# Reviewing a nanobody against acetolactate synthase

The binder covers a stretch of β-strands and adjoining loops on an alphaproteobacterial acetolactate synthase, a surface that mixes exposed phenylalanines with charged and polar side chains. It is a 116-residue nanobody, numbered sequentially like the target, with no antibody numbering scheme.

Target sequence: MALPSGRLVTFHDSIRDDAGETLRFRFLEPDLGMVVEFVPYASLEADMRFLCEIYALDRLDGAASTQIFISISDRPVEFGTQDPDAAQVFEAYRPEDGACIWEGF

Starting binder: EVQLVESGGGLVQAGGSLGLSCSASGLISPAFFSGWYRQAPGKQREFVARISRLGGTRYADTVKGRFTISRDNAKNTVYLQMNSLKPEDTAVYYCSSTYTADFDYWGQGTLVTVSS

This is the structural model for those sequences.
Amino acid sequence: MALPSGRLVTFHDSIRDDAGETLRFRFLEPDLGMVVEFVPYASLEADMRFLCEIYALDRLDGAASTQIFISISDRPVEFGTQDPDAAQVFEAYRPEDGACIWEGF
Amino acid sequence: EVQLVESGGGLVQAGGSLGLSCSASGLISPAFFSGWYRQAPGKQREFVARISRLGGTRYADTVKGRFTISRDNAKNTVYLQMNSLKPEDTAVYYCSSTYTADFDYWGQGTLVTVSS
């Protein structure tokens, strides 16, 4: 998938947390470790908001009050595990009126 | 590894107040999100409140104005102050914390019972 910044990401998976009302959409960018050194965080957040609005909002499956997590990692990490060597950015959003409202504040 | 332990649950009369705590153990920075959820018998778990790393808070409409979430980063503890309690607030209350996109931690829950 092409991001507004011109970078490319690949969809990895989605995780529905039955207990927490959270939907996670996890993406991959192998060069992320280098990207985070040169790209302003505001641009990274804008790209993640784009993924939320373009990819995640159509896949809520009726859970409009759900918290949405968007992540980009440099490698696949098995859900339920931790990899301290993986580079990752992630943000949280709330769907509202066809947009993703940033909840990191 | 992180462990979350809730405390402060108990029996309280309607109109009363109760404070819940959620202590995190392990060497960790503040969670990206911490929150409280509740589940009454025979009902679905519902969101109550959450607090972000930067201190932003959100509340379910059913608790706005009555409940307050707060955090003490020095103690790795998240609080839920519950005021003006109603029988409908009776539930097991769970805390949750998110440190990465790959995993959430959950406590085992603490029971709150609000009598008429």
């Amino acid at each position: 998938m092409a991001l507004p910044s011109g970078r490319l990401v690949t969809f990895h998976d989605s995780i529905r947390d039955d207990a927490g009302e959270t939907l996670r959409f996890r993406f991959l960018e192998p060069d992320l470790g280098m990207v985070v050194e040169f790209v302003p965080y505001a641009s990274l957040e804008a790209d993640m908001r784009f993924l939320c609005e373009i990819y995640a909002l159509d896949r809520l499956d009726g859970a409009a009050s759900t918290q949405i997590f968007i992540s980009i990692s440099d490698r696949p990490v098995e859900f339920g595990t931790q990899d301290p060597d993986a580079a990752q950015v992630f943000e949280a959003y709330r769907p509202e009126d066809g947009a993703c409202i940033w909840e990191g504040f | 590894e992180v462990q979350l332990v809730e405390s402060g649950g108990g029996l309280v009369q309607a109109g009363g107040s109760l404070g819940l705590s959620c202590s995190a153990s392990g060497l960790i920075s503040p969670a990206f999100f911490s929150g409280w959820y509740r589940q009454a018998p025979g009902k679905q778990r519902e969101f109550v409140a959450r607090i972000s790393r930067l201190g932003g808070t959100r509340y379910a409409d059913t608790v706005k104005g009555r409940f307050t979430i707060s955090r003490d980063n020095a103690k790795n503890t998240v609080y839920l102050q519950m005021n003006s309690l109603k029988p409908e607030d009776t539930a097991v209350y769970y805390c949750s914390s998110t440190y990465t996109a790959d995993f959430d931690y959950w406590g085992q829950g603490t029971l709150v019972t609000v009598s008429s």

All structures and outcomes here come from computational prediction, and none is measured. Each variant is built on the best design so far, the incumbent, and compared with it.

At the start, the binder's CDR1 rests on target F69, F90 and A92, while CDR2 reaches E103 and F105. In CDR3, D102 and D104 form salt bridges with target R26 and R24, respectively.

## 1. R50->T + S52->N + T98->I

It would seem that R50->T + S52->N + T98->I leaves predicted affinity lower. In CDR2, N52 gains a hydrogen bond to the backbone of target E103, but T50 gives up a faint contact with target Q67, and binder R58 loses its salt bridge to E103. In CDR3, I98 keeps target F69 but leaves F90. The mutations cannot be judged separately, and the starting design stays.

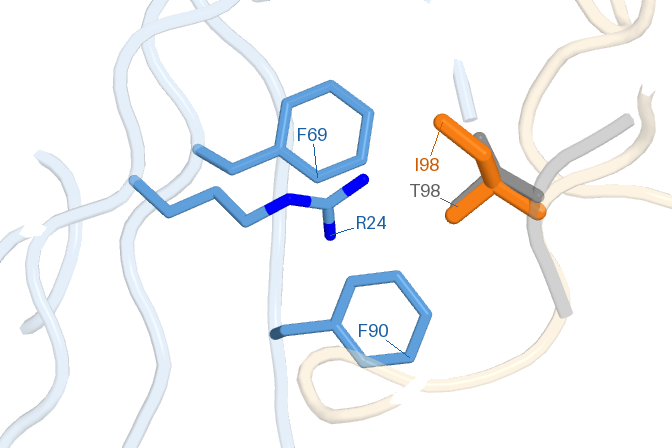
T98->I beside target R24, F69 and F90, with the old side chain gray, the new one orange and target residues blue. These views use one predicted model apiece and draw its polar contacts as dashes; only those that persist from model to model count as bonds in the text.

## 2. A101->M

Following A101->M, the complex shows improved predicted binding. This CDR3 residue keeps its backbone hydrogen bonds to target R24 and Q88. Where alanine packs only against target F90, methionine also reaches R24, F69 and S71. Its long, flexible, nonpolar side chain probably fills space left open over the strands. This variant becomes the incumbent.

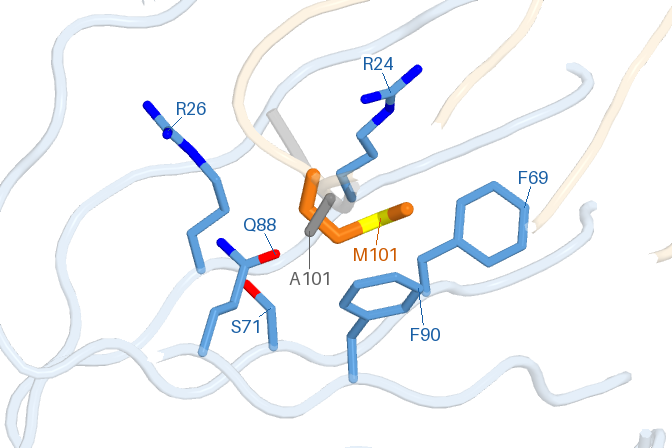
A101->M among target R24, R26, F69, S71, Q88 and F90.

## 3. F33->E + S52->P + T98->I

Introduced into the incumbent, F33->E + S52->P + T98->I produces a large predicted gain in binding. In CDR1, E33 trades packing against target F69 and F105 for a hydrogen bond to Q67. Binder I98 and F32 now settle against F69, while P52 loses serine's contact with F105. The aromatic patch may be better covered this way, though no single mutation can take the credit. All three are carried forward.

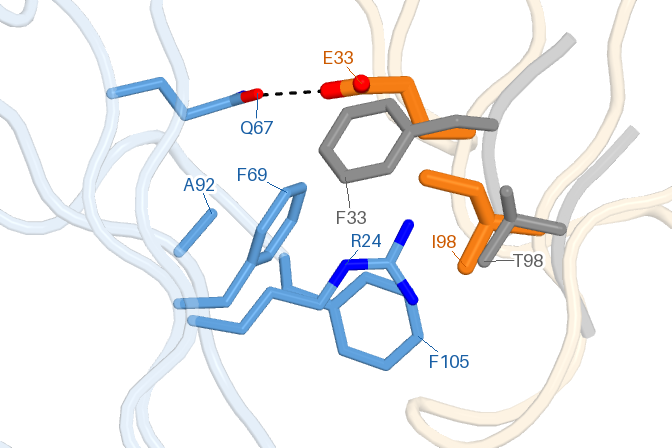
F33->E + T98->I with target R24, Q67, F69, A92 and F105.

## 4. M101->S

Put simply, M101->S is predicted to make this binder stick much less tightly. Serine hydrogen-bonds to target S71 and Q88 and still touches F90, but the packing against R24 and F69 goes, as does the backbone bond to R24. As with alanine, a small side chain seems to leave this site underfilled. M101 stays.

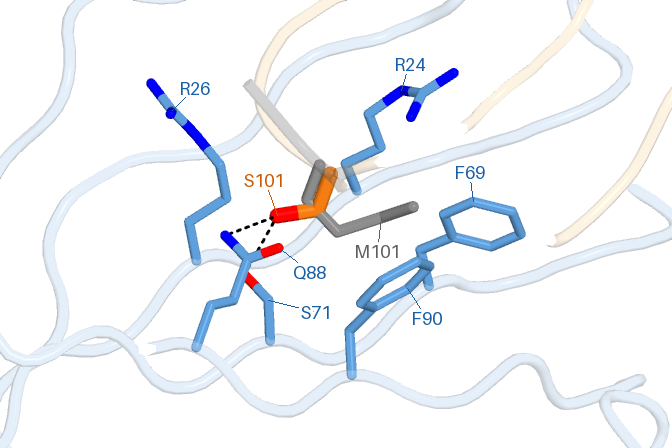
M101->S among target R24, R26, F69, S71, Q88 and F90.

## 5. Y99->R

Y99->R is predicted to leave binding about unchanged. Both side chains at this CDR3 position only graze target F90, which may explain why an aromatic ring and a positive charge fare alike. Binder T100 gains a hydrogen bond to target Q88 without evident benefit. The incumbent keeps Y99.

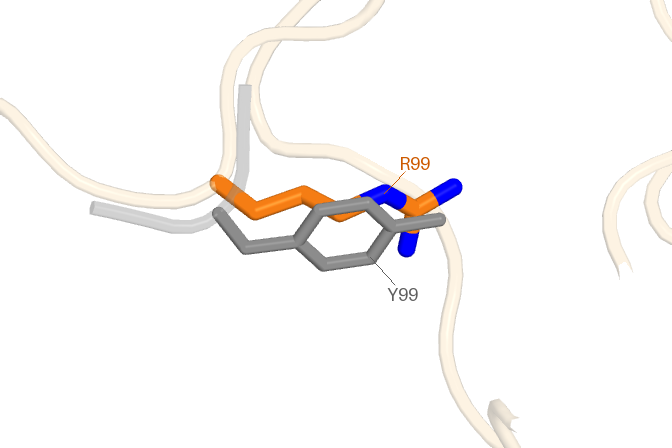
Y99->R, with no target residue close enough to be drawn.

## 6. P52->N

P52->N is a predicted gain for binding. Proline has no steady contact with the target, and asparagine only brushes target E103, so the contacts explain little. Releasing proline's backbone constraint may help CDR2 settle, or a polar group may suit this edge better. N52 joins the incumbent.

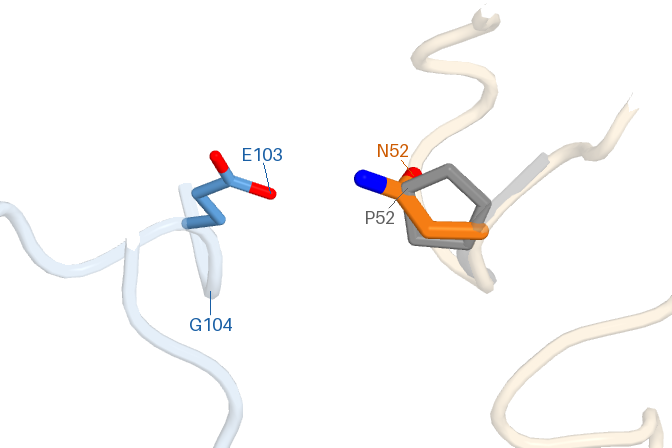
P52->N near target E103 and G104.

## 7. R50->Q

With R50->Q, expected affinity falls sharply. Arginine hydrogen-bonds to the backbone of target G20 and lies against Q67, whereas the shorter, neutral glutamine loses that bond and scarcely reaches Q67. Arginine's length and guanidinium group probably let it serve both sites. R50 stays.

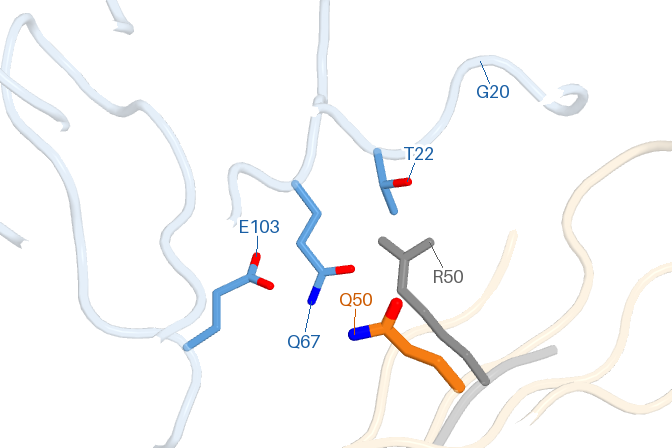
R50->Q with target G20, T22, Q67 and E103.

## 8. N52->R

After N52->R, the complex shows essentially unchanged predicted binding. Arginine hydrogen-bonds to target Q67 and the E103 backbone, and leans on F105. However, binder E33 loses its bond to Q67, and binder R50 its bond to target G20. The new interactions appear to displace existing ones, and N52 is retained.

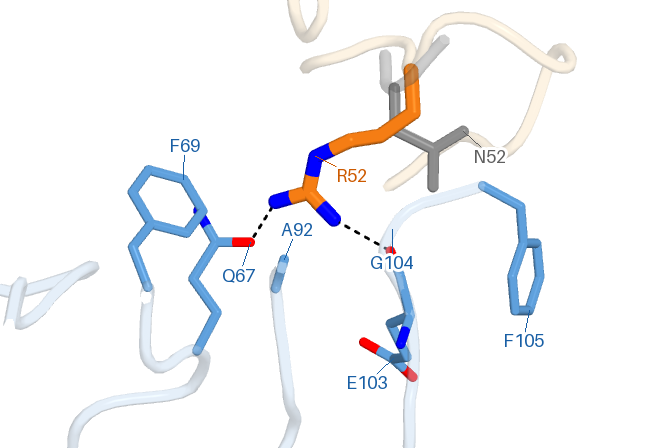
N52->R with target Q67, F69, A92, E103, G104 and F105.

## 9. F32->Y + Y99->K + D104->E

F32->Y + Y99->K + D104->E produces a large loss in predicted binding, and the variant cannot be placed reliably on the target. In the incumbent, F32 sits against target F69, F90, E91 and A92, and D104 pairs with target R24. An added hydroxyl could crowd the first site, or a longer acid misalign the second. Lysine at 99 is less suspect, since arginine is tolerated there, but the cause is unresolved. None is kept.

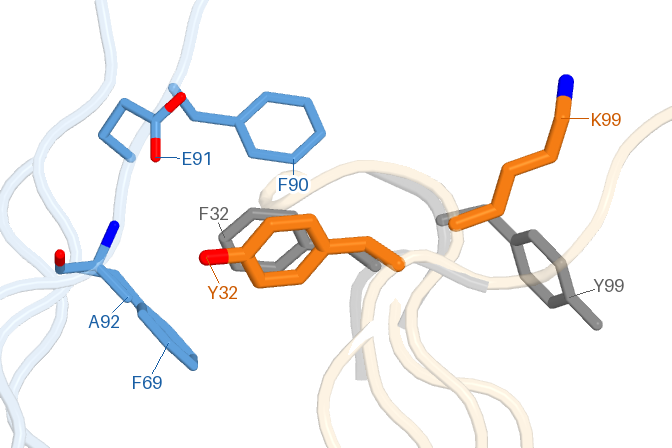
F32->Y + Y99->K laid onto the incumbent's pose, with target F69, F90, E91 and A92.

## 10. Y105->F

Y105->F leaves the binder predicted to hold on about as before. Removing the hydroxyl at the end of CDR3 breaks a hydrogen bond to target Q82, leaving only a glancing contact. That bond seems to be worth little, perhaps because water can replace it. Y105 remains.

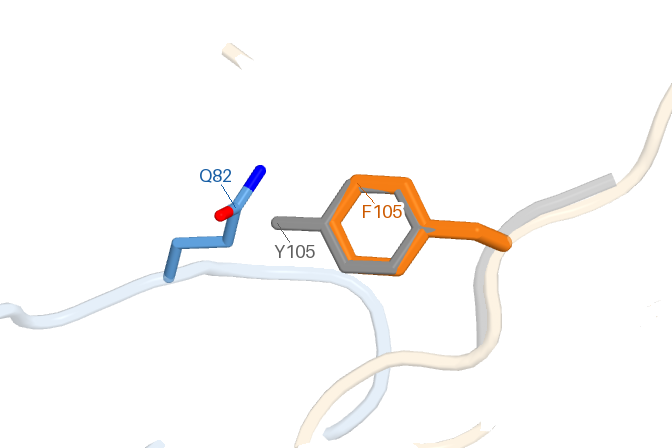
Y105->F beside target Q82.

## 11. R50->K + F103->Y + Y105->D

R50->K + F103->Y + Y105->D is predicted to weaken binding. K50 contacts target Q67 and F105 but lacks arginine's bond to G20. Y103 lies against target G80 and Q82 as phenylalanine does, while D105 loses hold of Q82. New hydrogen bonds from binder T100 to target R24 and Q88 do not compensate. Positions 50 and 105 are the likelier causes, though neither is isolated, and the incumbent stands.

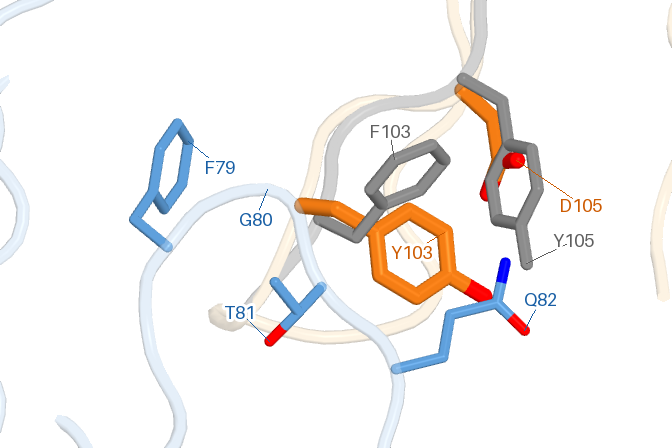
F103->Y + Y105->D beside target F79, G80, T81 and Q82.

## 12. E33->F

E33->F is a large predicted loss for binding. The restored phenylalanine packs against target F69, A92 and F105, but glutamate's hydrogen bond to Q67 is gone. Binder F32 also slips off target E91 and A92, and framework Y37 off target G20. The ring may displace its neighbors despite its own good contacts. This reversal suggests that E33 contributes to the gain in variant 3, and E33 stays.

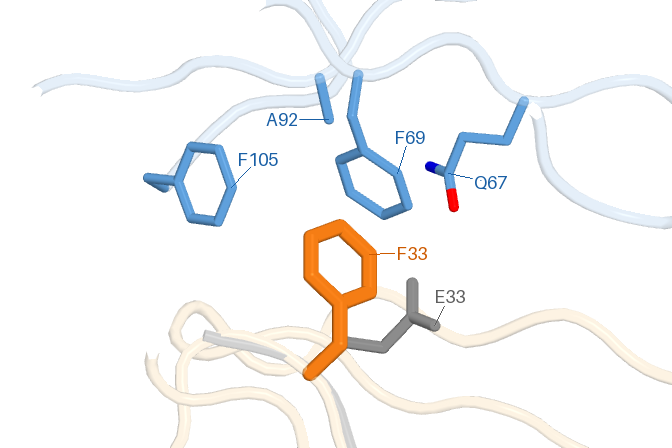
E33->F with target Q67, F69, A92 and F105.

## 13. F103->L

F103->L appears to leave computed affinity about where it is. Leucine covers target G80 and Q82 just as phenylalanine does, although binder M101 loses its packing against target Q88. This loop seems content with a sizable nonpolar side chain, aromatic or not. The incumbent keeps F103.

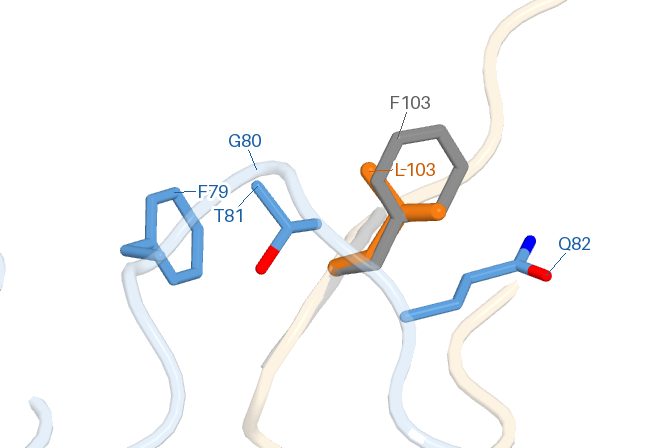
F103->L beside target F79, G80, T81 and Q82.

## 14. Y99->G

Following Y99->G, predicted binding is badly impaired, and no dependable bound arrangement emerges. Tyrosine's marginal contact with target F90 does not explain this. Since arginine is tolerated, glycine may make CDR3 too flexible to present its neighboring residues to the target. Y99 stays.

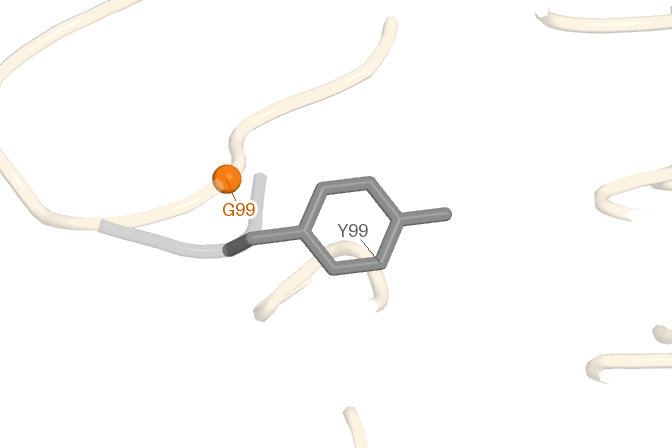
Y99->G, with no target residue near enough to be drawn.

## 15. R53->K

Introduced into the incumbent, R53->K produces a predicted loss in binding. Arginine at this CDR2 position forms a salt bridge with target E91, while lysine makes no lasting contact. Binder Y37 and R50 also lose target G20. Charge alone seems insufficient without arginine's reach and forked hydrogen-bonding tip. R53 is retained.

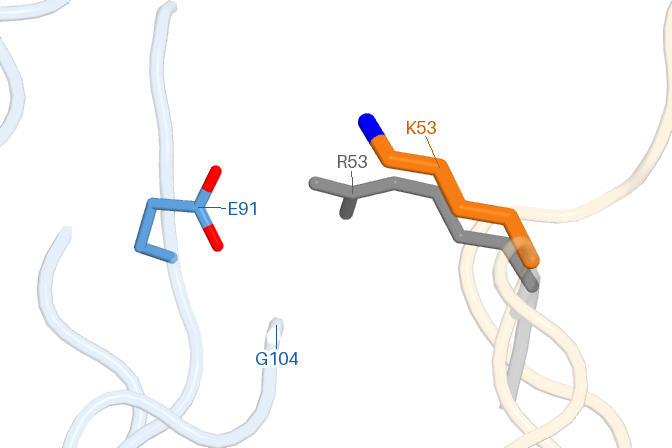
R53->K near target E91 and G104.

## 16. R53->P

Put simply, R53->P is expected to make the binder stick far less tightly, and its position on the target becomes uncertain. Proline cannot bridge to target E91, and its ring may also distort CDR2, which would explain a worse result than lysine's. The incumbent is unchanged.

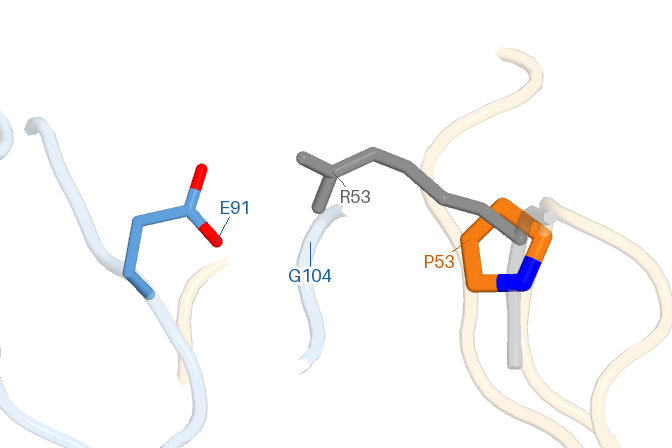
R53->P laid onto the incumbent's pose, near target E91 and G104.

## The best design and what the target favors

The best design is variant 6, carrying F33->E + S52->N + T98->I + A101->M. It is predicted to bind far better than the start, with a confidently modelled interface.

Final binder: EVQLVESGGGLVQAGGSLGLSCSASGLISPAFESGWYRQAPGKQREFVARINRLGGTRYADTVKGRFTISRDNAKNTVYLQMNSLKPEDTAVYYCSSIYTMDFDYWGQGTLVTVSS

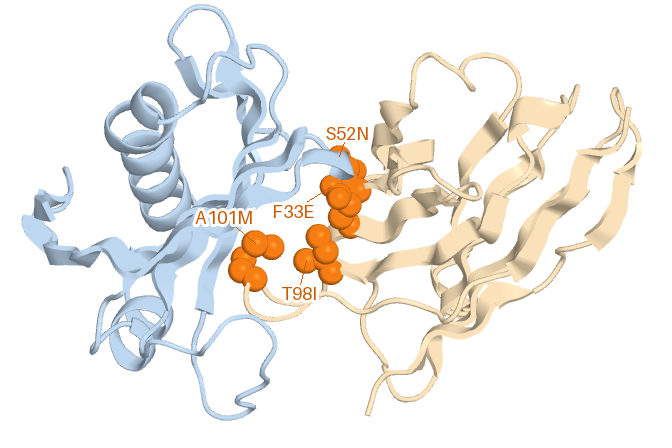
The final complex, with the target pale blue, the binder pale orange and side chains that differ from the start as orange spheres.

The predictions favor nonpolar cover over target F69 and F90, supplied by binder F32, I98 and M101. Methionine at 101 has direct support, while F32 and I98 are never tested alone. Around that patch, they favor glutamate at 33 facing target Q67, arginine at 50 reaching the G20 backbone, and arginine at 53 pairing with E91. Binder D102 and D104 keep their salt bridges to target R26 and R24, though their individual worth is unknown.

There is room to vary binder position 52 (asparagine or arginine), 99 (tyrosine or arginine), 103 (phenylalanine or leucine) and 105 (tyrosine or phenylalanine). The predictions argue against small residues at 101, phenylalanine at 33, shorter replacements for the arginines at 50 and 53, glycine at 99, and proline at 52 or 53. A new contact seems most useful when it leaves the neighboring interactions in place.